Interviewer: The target is MLP-like protein 43, from Fabaceae.

Target sequence: MARLQKVETNVHTKVSGEKFYDVFCNRTHLIANIFPEKIHSVEIHKGEWGTEGSIISWNYLHEGKTCECTEVVEGIERENNKVNFKVIEGDLLEHYKSFKFTLHVTPKEKGSIVHWVVQYEKQNDDIPDPYGMLQLVVEESQKIDAYLTKD

Starting binder: MVLKTLERDGITAVIEQRSDDYAAVRFVDDDEEELEIFLITGGPLVDTLRDAVEHLEENPDPEDPLRPAALEMLKEAYGAEAAR

Backbone model:
């Protein structure tokens, strides 16, 4: 009944993959300054920014509602521009038994390809796939790209 | 709204417009019931097919036999749609 599923997408950026990855992995708090319309705050609860096992929380606008999400940062591979954010508390867990964002940034001769994966288990079959949450990280990625390239 | 359903050799792909901004491509192998979903820019079918092909070309997975088969199916559908 509960099965692990995923939805994914690519975002093409003008900024280098290394600079893009640095924001999400090491300086995640900047996202609230970069995209304040939907990301109201990003705060650290345990550990330090950019460290394995750190715990961060987000306050964000989703479908007209203020939401909260607490994640453990895991799977950091700086040499491969990878990091995961595993949800451990918040509004998402009212509908999903598990929920994880996976980020992998592939450098290109100009810019980068940002690959987002959301892995999740639904509480029941009536729960929709989380297309909206994937679109939120796409918007974040686009705002970060614009910020870092000053477009 | 479902824009297209493709079936070939035990693989089903459904292209669904989710909003003006994006579409979802969903596919499964009949034998395994595995569901893979990716999002692309929404729009006319020919453009969504092109973007779906691009996504699979950018995200190869040699351990997932659905991806090469899905890519070939989508390329064929794109070629047919572009020729209309």
């Amino acid at each position: 009944m509960a099965r692990l599923q995923k939805v994914e997408t690519n975002v093409h950026t003008k900024v280098s993959g290394e600079k893009f990855y640095d924001v999400f992995c090491n300086r995640t708090h900047l996202i609230a300054n970069i995209f304040p319309e939907k990301i109201h705050s990003v705060e650290i609860h345990k550990g330090e920014w950019g460290t394995e096992g750190s715990i961060i929380s987000w306050n964000y606008l989703h479908e007209g509602k203020t939401c909260e999400c607490t994640e453990v940062v895991e799977g950091i591979e700086r040499e491969n521009n990878k990091v995961n954010f595993k949800v451990i508390e918040g509004d998402l867990l009212e509908h999903y038994k598990s929920f994880k964002f996976t980020l992998h940034v592939t450098p290109k001769e100009k810019g980068s390809i940002v690959h987002w994966v959301v892995q999740y288990e639904k509480q029941n079959d009536d729960i929709p796939d989380p297309y909206g949450m994937l679109q939120l990280v796409v918007e974040e990625s686009q705002k970060i790209d614009a910020y870092l390239t000053k477009d | 709204m479902v824009l297209k359903t493709l079936e070939r050799d035990g693989i089903t792909a459904v292209i669904e417009q989710r909003s003006d901004d994006y579409a979802a491509v969903r596919f499964v192998d009949d034998d395994e019931e595995e569901l893979e979903i990716f999002l692309i820019t929404g729009g006319p079918l020919v453009d969504t097919l092109r973007d779906a092909v691009e996504h699979l070309e950018e995200n190869p997975d040699p351990e997932d036999p659905l991806r090469p088969a899905a890519l070939e199916m989508l390329k064929e559908a794109y070629g047919a749609e572009a020729a209309r």

Every structure and binding effect discussed here is a computational prediction, not a measurement.

The first round mutates the binder's leucine 39 to lysine and asparagine 59 to tyrosine. What is the binding consequence?

Designer: Leu39 pairs backbones with target Glu8 and packs against Tyr131, Leu134 and Gln135; Asn59 hydrogen-bonds to target Asn10. Predicted binding is reduced, so the starting design remains our template. The binder shifts: Tyr59 meets target His104 and His115, but Lys39 only grazes Thr9. Charge may suit leucine's hydrophobic site poorly.

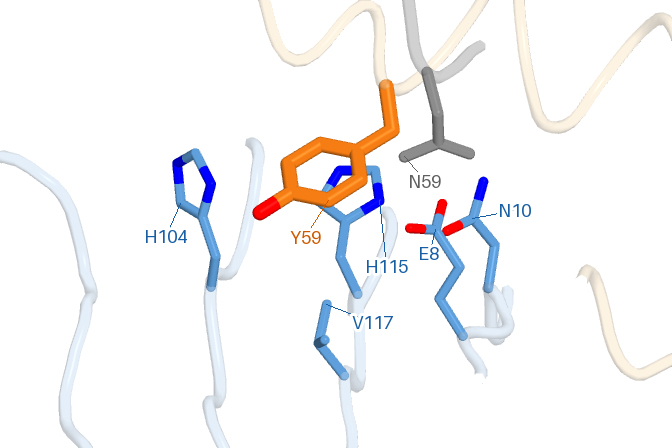
Asparagine 59 to tyrosine near target Asn10, His104 and His115, with the old side chain gray, the new orange and target residues blue. Dashes in these pictures mark polar contacts in a single prediction; the text goes by what most predictions agree on, which may be fewer bonds.

Interviewer: Would leucine 39 to asparagine with glutamate 58 to alanine help engagement?

Designer: Alongside Leu39's packing, Glu58 hydrogen-bonds to target Asn10 and His12. The pair should hinder engagement severely. No reliable complex emerges, perhaps because hydrophobic and polar contacts are removed together.

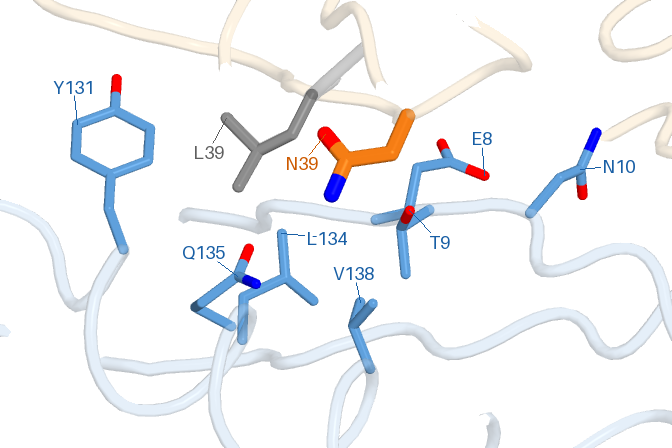
Leucine 39 to asparagine, with target Tyr131, Leu134 and Gln135.

Interviewer: What do phenylalanine 38 to glutamine and histidine 55 to tyrosine do to complex formation?

Designer: Both original residues touch target Glu8, His55 through a hydrogen bond. Complex formation is predicted to be strongly disfavoured, with no dependable placement. Tyrosine may crowd the site, but either mutation could be responsible.

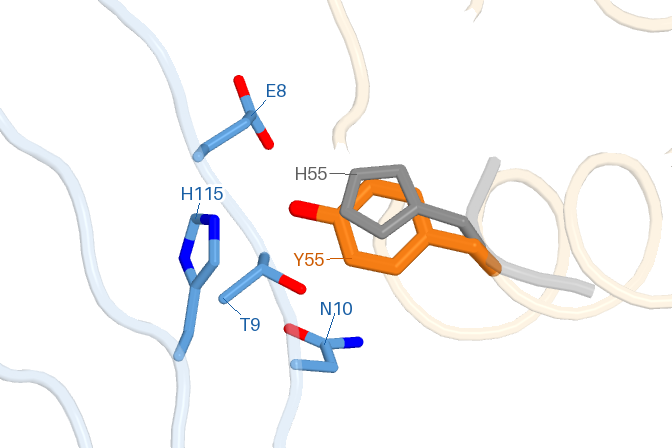
Histidine 55 to tyrosine, overlaid on the template's pose, with target Glu8, Thr9 and Asn10.

Interviewer: Does leucine 39 to asparagine with glutamate 58 to glutamine make the binder stick better?

Designer: These again touch the target's Tyr131 patch and Asn10–His12 stretch, respectively. Predicted binding is much worse, and the docking uncertain. Glutamine can still hydrogen-bond, so suspicion leans toward losing leucine.

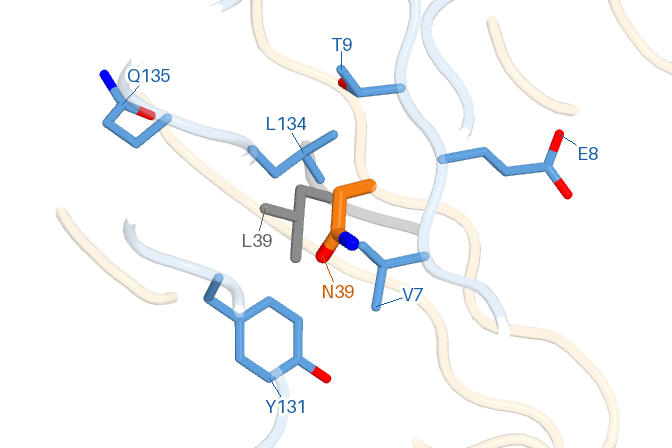
Leucine 39 to asparagine, with target Val7, Tyr131 and Leu134.

Interviewer: Would tyrosine 22 to threonine and asparagine 59 to isoleucine compromise the hold?

Designer: Tyr22 lies against target Tyr131 and Gln135, and Asn59 bonds to Asn10. The predicted hold weakens greatly. The binder moves, Thr22 has no lasting contact, and Ile59 touches target Ile113 and His115. That packing apparently cannot replace the lost ring and hydrogen bond.

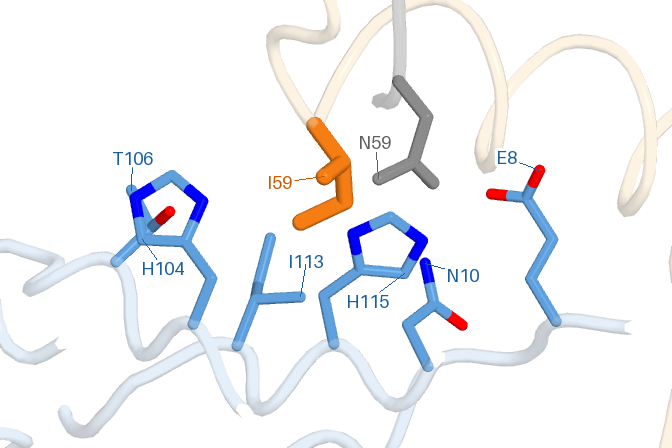
Asparagine 59 to isoleucine, with target Asn10, Ile113 and His115.

Interviewer: How does tyrosine 22 to glutamate alone affect binding?

Designer: It replaces that same ring against target Tyr131 and Gln135. Computed binding falls sharply, leaving no convincing pose. This isolates position 22, where a broad, uncharged side chain probably covers the target helix better.

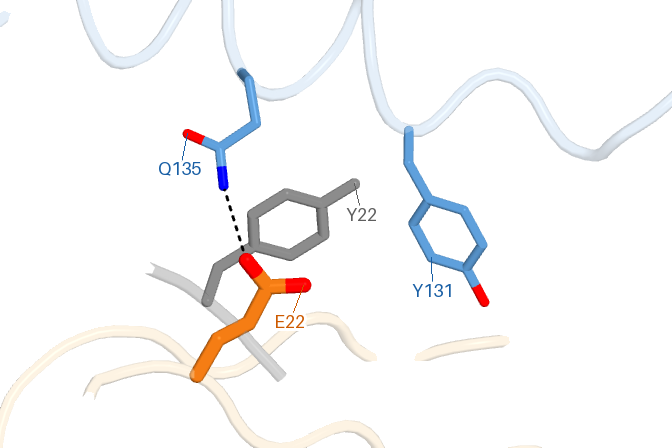
Tyrosine 22 to glutamate, with target Tyr131 and Gln135.

Interviewer: Should isoleucine 37 to histidine with asparagine 59 to histidine help?

Designer: Ile37 packs against target Val7 and Tyr131 and pairs backbones with Glu8; Asn59 bonds to Asn10. Engagement should suffer badly. The binder finds no clear position, possibly because a polar ring fits isoleucine's site poorly, though position 59 may contribute.

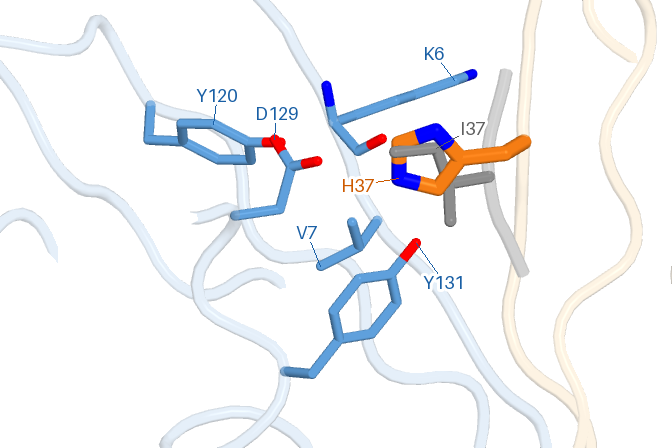
Isoleucine 37 to histidine, with target Val7, Asp129 and Tyr131.

Interviewer: What is the prediction for alanine 24 to aspartate and arginine 67 to methionine?

Designer: Ala24 touches target Tyr131, and Arg67 forms a salt bridge with Glu8. Complex formation is heavily disfavoured in the prediction, without a trustworthy pose. Putting charge against an aromatic ring and removing a salt bridge could each be costly.

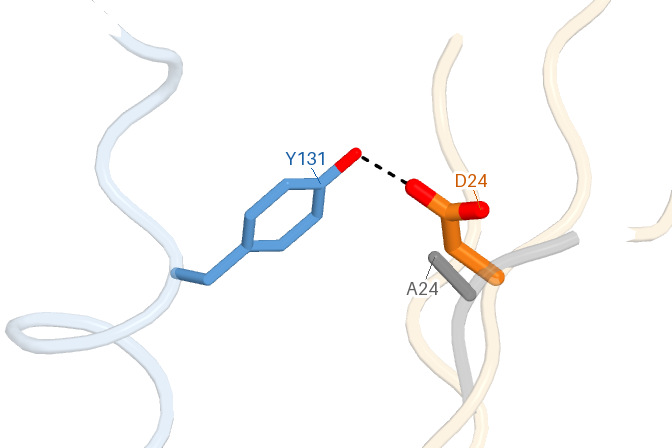
Alanine 24 to aspartate, with target Tyr131.

Interviewer: Do leucine 39 to arginine and glutamate 54 to arginine improve binding?

Designer: Leu39 occupies the target's Tyr131–Leu134 patch, while Glu54 just brushes His12. Modelled binding is far worse. In a shifted pose, Arg39 hydrogen-bonds to target Gln135 and Arg54 makes no consistent contact. That bond seems a poor substitute for leucine's packing and backbone pairing.

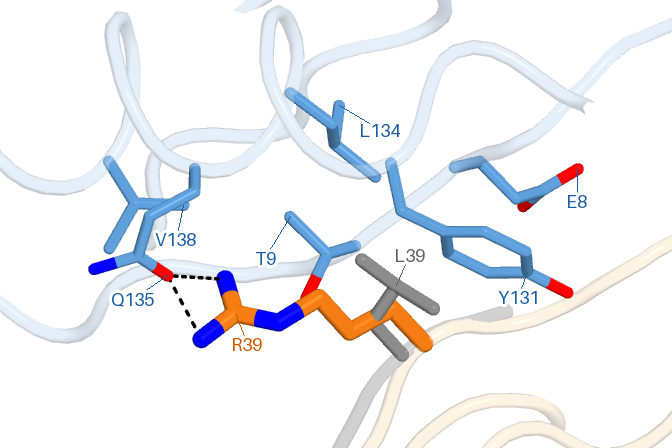
Leucine 39 to arginine, with target Tyr131, Leu134 and Gln135.

Interviewer: Would phenylalanine 38 to lysine with glutamate 54 to glutamine loosen the hold?

Designer: Phe38 rests on target Glu8, and Glu54 skims His12. The hold is expected to weaken greatly. Gln54 still skims His12, but the binder's strand slides, giving Lys38 the backbone pairing and Tyr131–Leu134 contacts that Leu39 had. Again, charge there may be unfavourable.

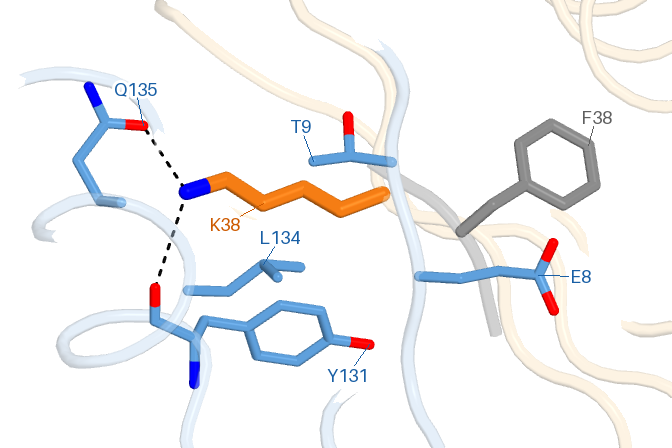
Phenylalanine 38 to lysine, with target Glu8, Tyr131 and Leu134.

Interviewer: What follows from isoleucine 40 to valine and aspartate 51 to serine?

Designer: Neither original residue keeps contact with the target. Predicted binding is enhanced, and this becomes the template. Neither replacement makes steady contact either. Binder Asn59 gains a hydrogen bond to target His115, while binder Glu36 approaches the like-charged Glu8. The contacts do not clearly explain the gain.

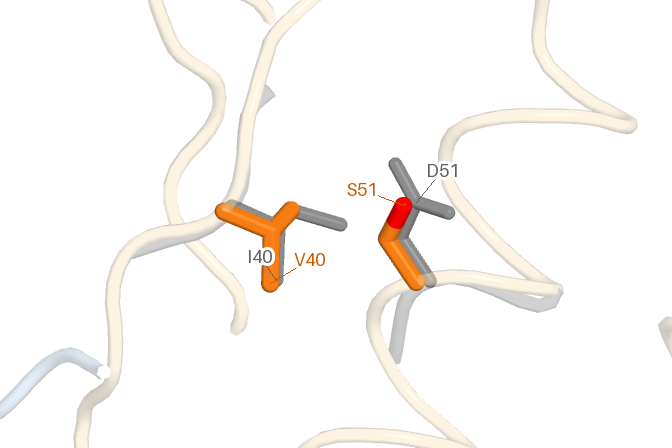
Isoleucine 40 to valine and aspartate 51 to serine, with no target residue close enough to draw.

Interviewer: Would you expect leucine 35 to isoleucine with leucine 39 to asparagine to help?

Designer: Leu35 has no regular contact; Leu39 packs against target Val7, Tyr131, Leu134 and Gln135. Engagement should be greatly hindered, and no credible complex forms. Asn39 has now fared badly with three different partners, which implicates it without isolating it.

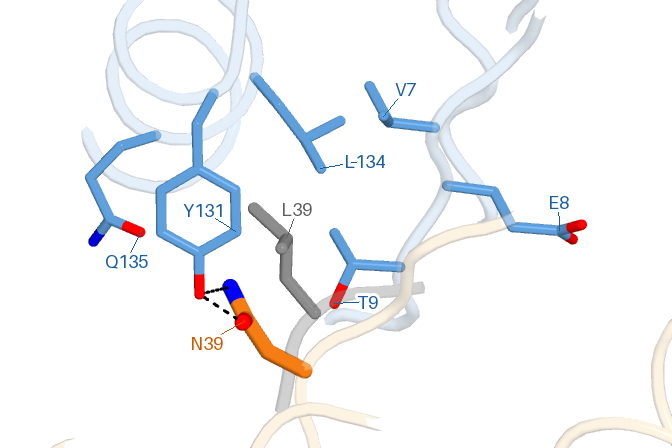
Leucine 39 to asparagine, with target Val7, Tyr131, Leu134 and Gln135.

Interviewer: How do arginine 18 to lysine and arginine 26 to glutamate affect complex formation?

Designer: Arg18 packs against target Tyr131, and Arg26 hydrogen-bonds to it. Complex formation is predicted to be essentially unaffected, so the template stays. Lys18 keeps the packing while Glu26 loses the bond, suggesting that bond is dispensable.

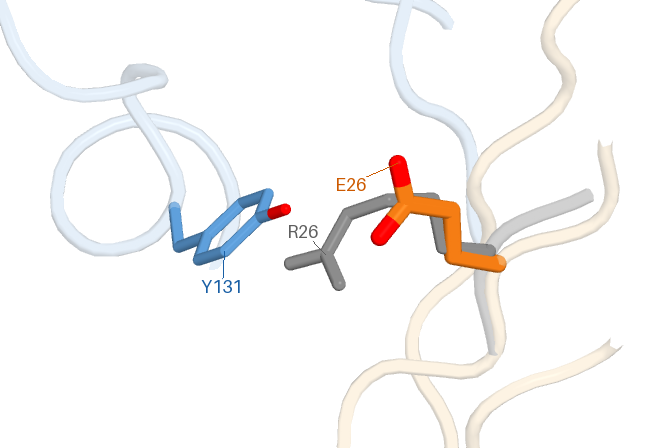
Arginine 26 to glutamate, with target Tyr131.

Interviewer: Does isoleucine 37 to tyrosine make it stick better?

Designer: Ile37 sits against target Val7 and Tyr131, beside the paired backbones. Predicted binding is much worse, with no well-defined pose. Like histidine, tyrosine brings a rigid ring that may not fit there.

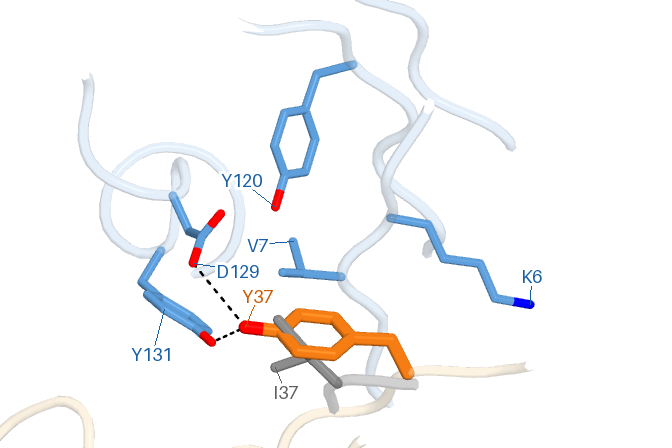
Isoleucine 37 to tyrosine, with target Val7, Tyr120 and Tyr131.

Interviewer: Would arginine 18 to glutamine and phenylalanine 38 to valine compromise the hold?

Designer: The original residues touch target Tyr131 and Glu8, respectively. The predicted hold stays about the same, as does the template. Both replacements preserve those contacts, so neither arginine's charge nor phenylalanine's ring seems essential in this pose.

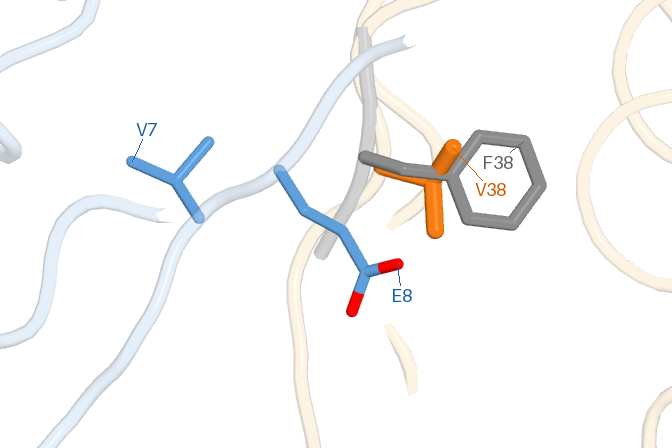
Phenylalanine 38 to valine, with target Val7 and Glu8.

Interviewer: What is the consequence of arginine 26 to asparagine with proline 68 to valine?

Designer: Arg26 hydrogen-bonds to target Tyr131; Pro68 has no stable contact. Computed binding is enhanced, and both mutations enter the template. Neither new residue steadily touches the target, but the binder's strand slips by one residue. Glu36 takes over from Ile37 against target Val7 and Glu8, ending up near Asp129, and Phe38 occupies Leu39's former patch. This realignment may explain the gain, though neither mutation can be credited alone.

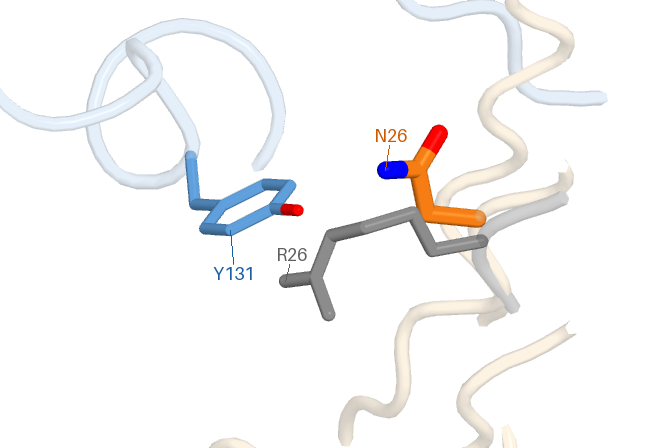
Arginine 26 to asparagine, with target Tyr131.

Interviewer: Should glutamate 36 to lysine help engagement?

Designer: Glu36 pairs backbones with target Glu8, touches Val7 and Tyr131, and lies near the negative Asp129. Yes, it should help, and it joins the template. Lys36 keeps the pairing and forms a salt bridge with Asp129, while binder Asn26 gains a hydrogen bond to Tyr131. Turning repulsion into attraction probably outweighs the nearby positive charge of target Lys122.

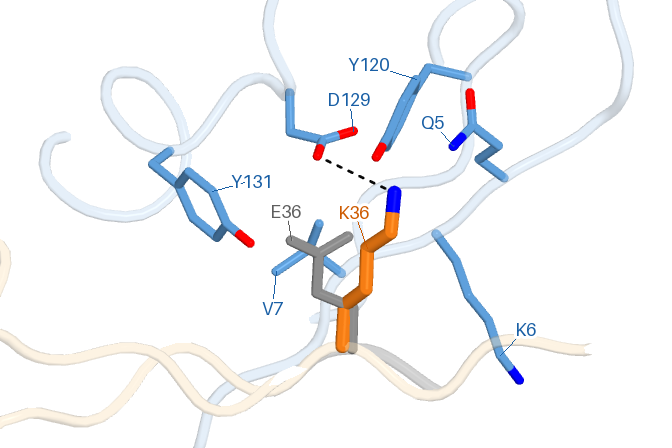
Glutamate 36 to lysine, with target Val7, Asp129 and Tyr131.

Interviewer: What do you predict for phenylalanine 38 to leucine?

Designer: Phe38 now pairs backbones with target Glu8 and packs against Thr9, Tyr131, Leu134, Gln135 and Val138. Complex formation is predicted to change little, so phenylalanine stays. Leu38 retains all but Val138, which binder Tyr22 picks up. Either hydrophobic side chain appears adequate.

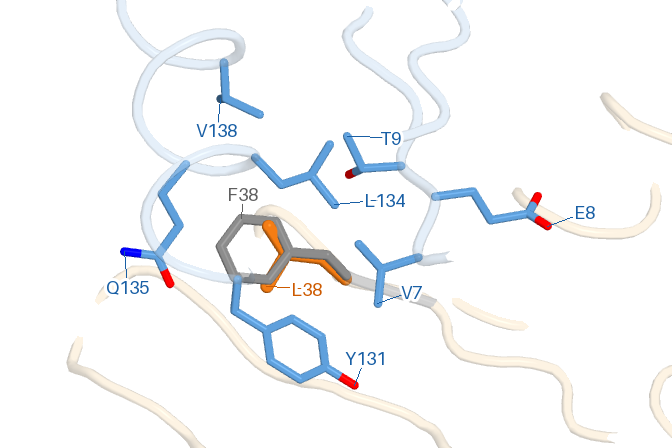
Phenylalanine 38 to leucine, with target Tyr131, Leu134 and Val138.

Interviewer: Which design is best overall?

Designer: The one carrying Asn26, Lys36, Val40, Ser51 and Val68. It is predicted to bind far better than the start, with a confidently modelled interface.

Final sequence: MVLKTLERDGITAVIEQRSDDYAAVNFVDDDEEELKIFLVTGGPLVDTLRSAVEHLEENPDPEDPLRVAALEMLKEAYGAEAAR

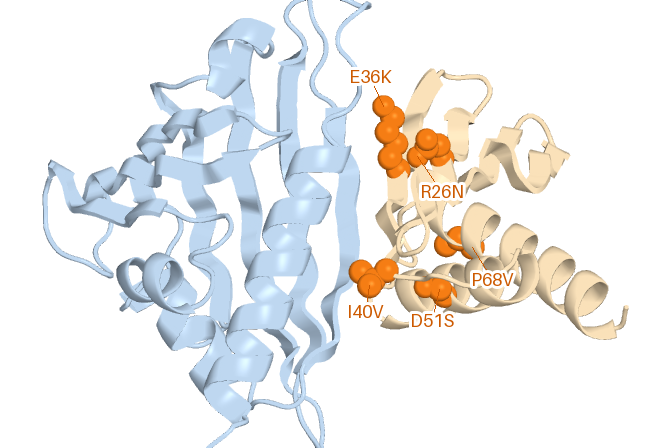
The final complex, with the target pale blue, the binder pale orange and side chains differing from the start as orange spheres.

Interviewer: What does this target want from a binder?

Designer: The predictions favour a strand paired with the backbone of target Glu8, placing a hydrophobic side chain against Tyr131 and Leu134. In the final alignment that means phenylalanine or leucine at binder position 38, with lysine at 36 facing target Asp129. Binder Tyr22 and the small Ala24 pack against the same target helix.

The polar side keeps binder His55 and Arg67 at target Glu8, Glu58 at Asn10 and His12, and Asn59 at Asn10 and His115, although none is tested alone. Binder positions 18 and 26 appear tolerant.

The predictions argue against charged or small polar residues in the hydrophobic patch, glutamate at binder position 22, rings in the site beside target Val7, and negative charge facing Asp129. Because the binder's strand can slide, choose each side chain for the target site it actually faces.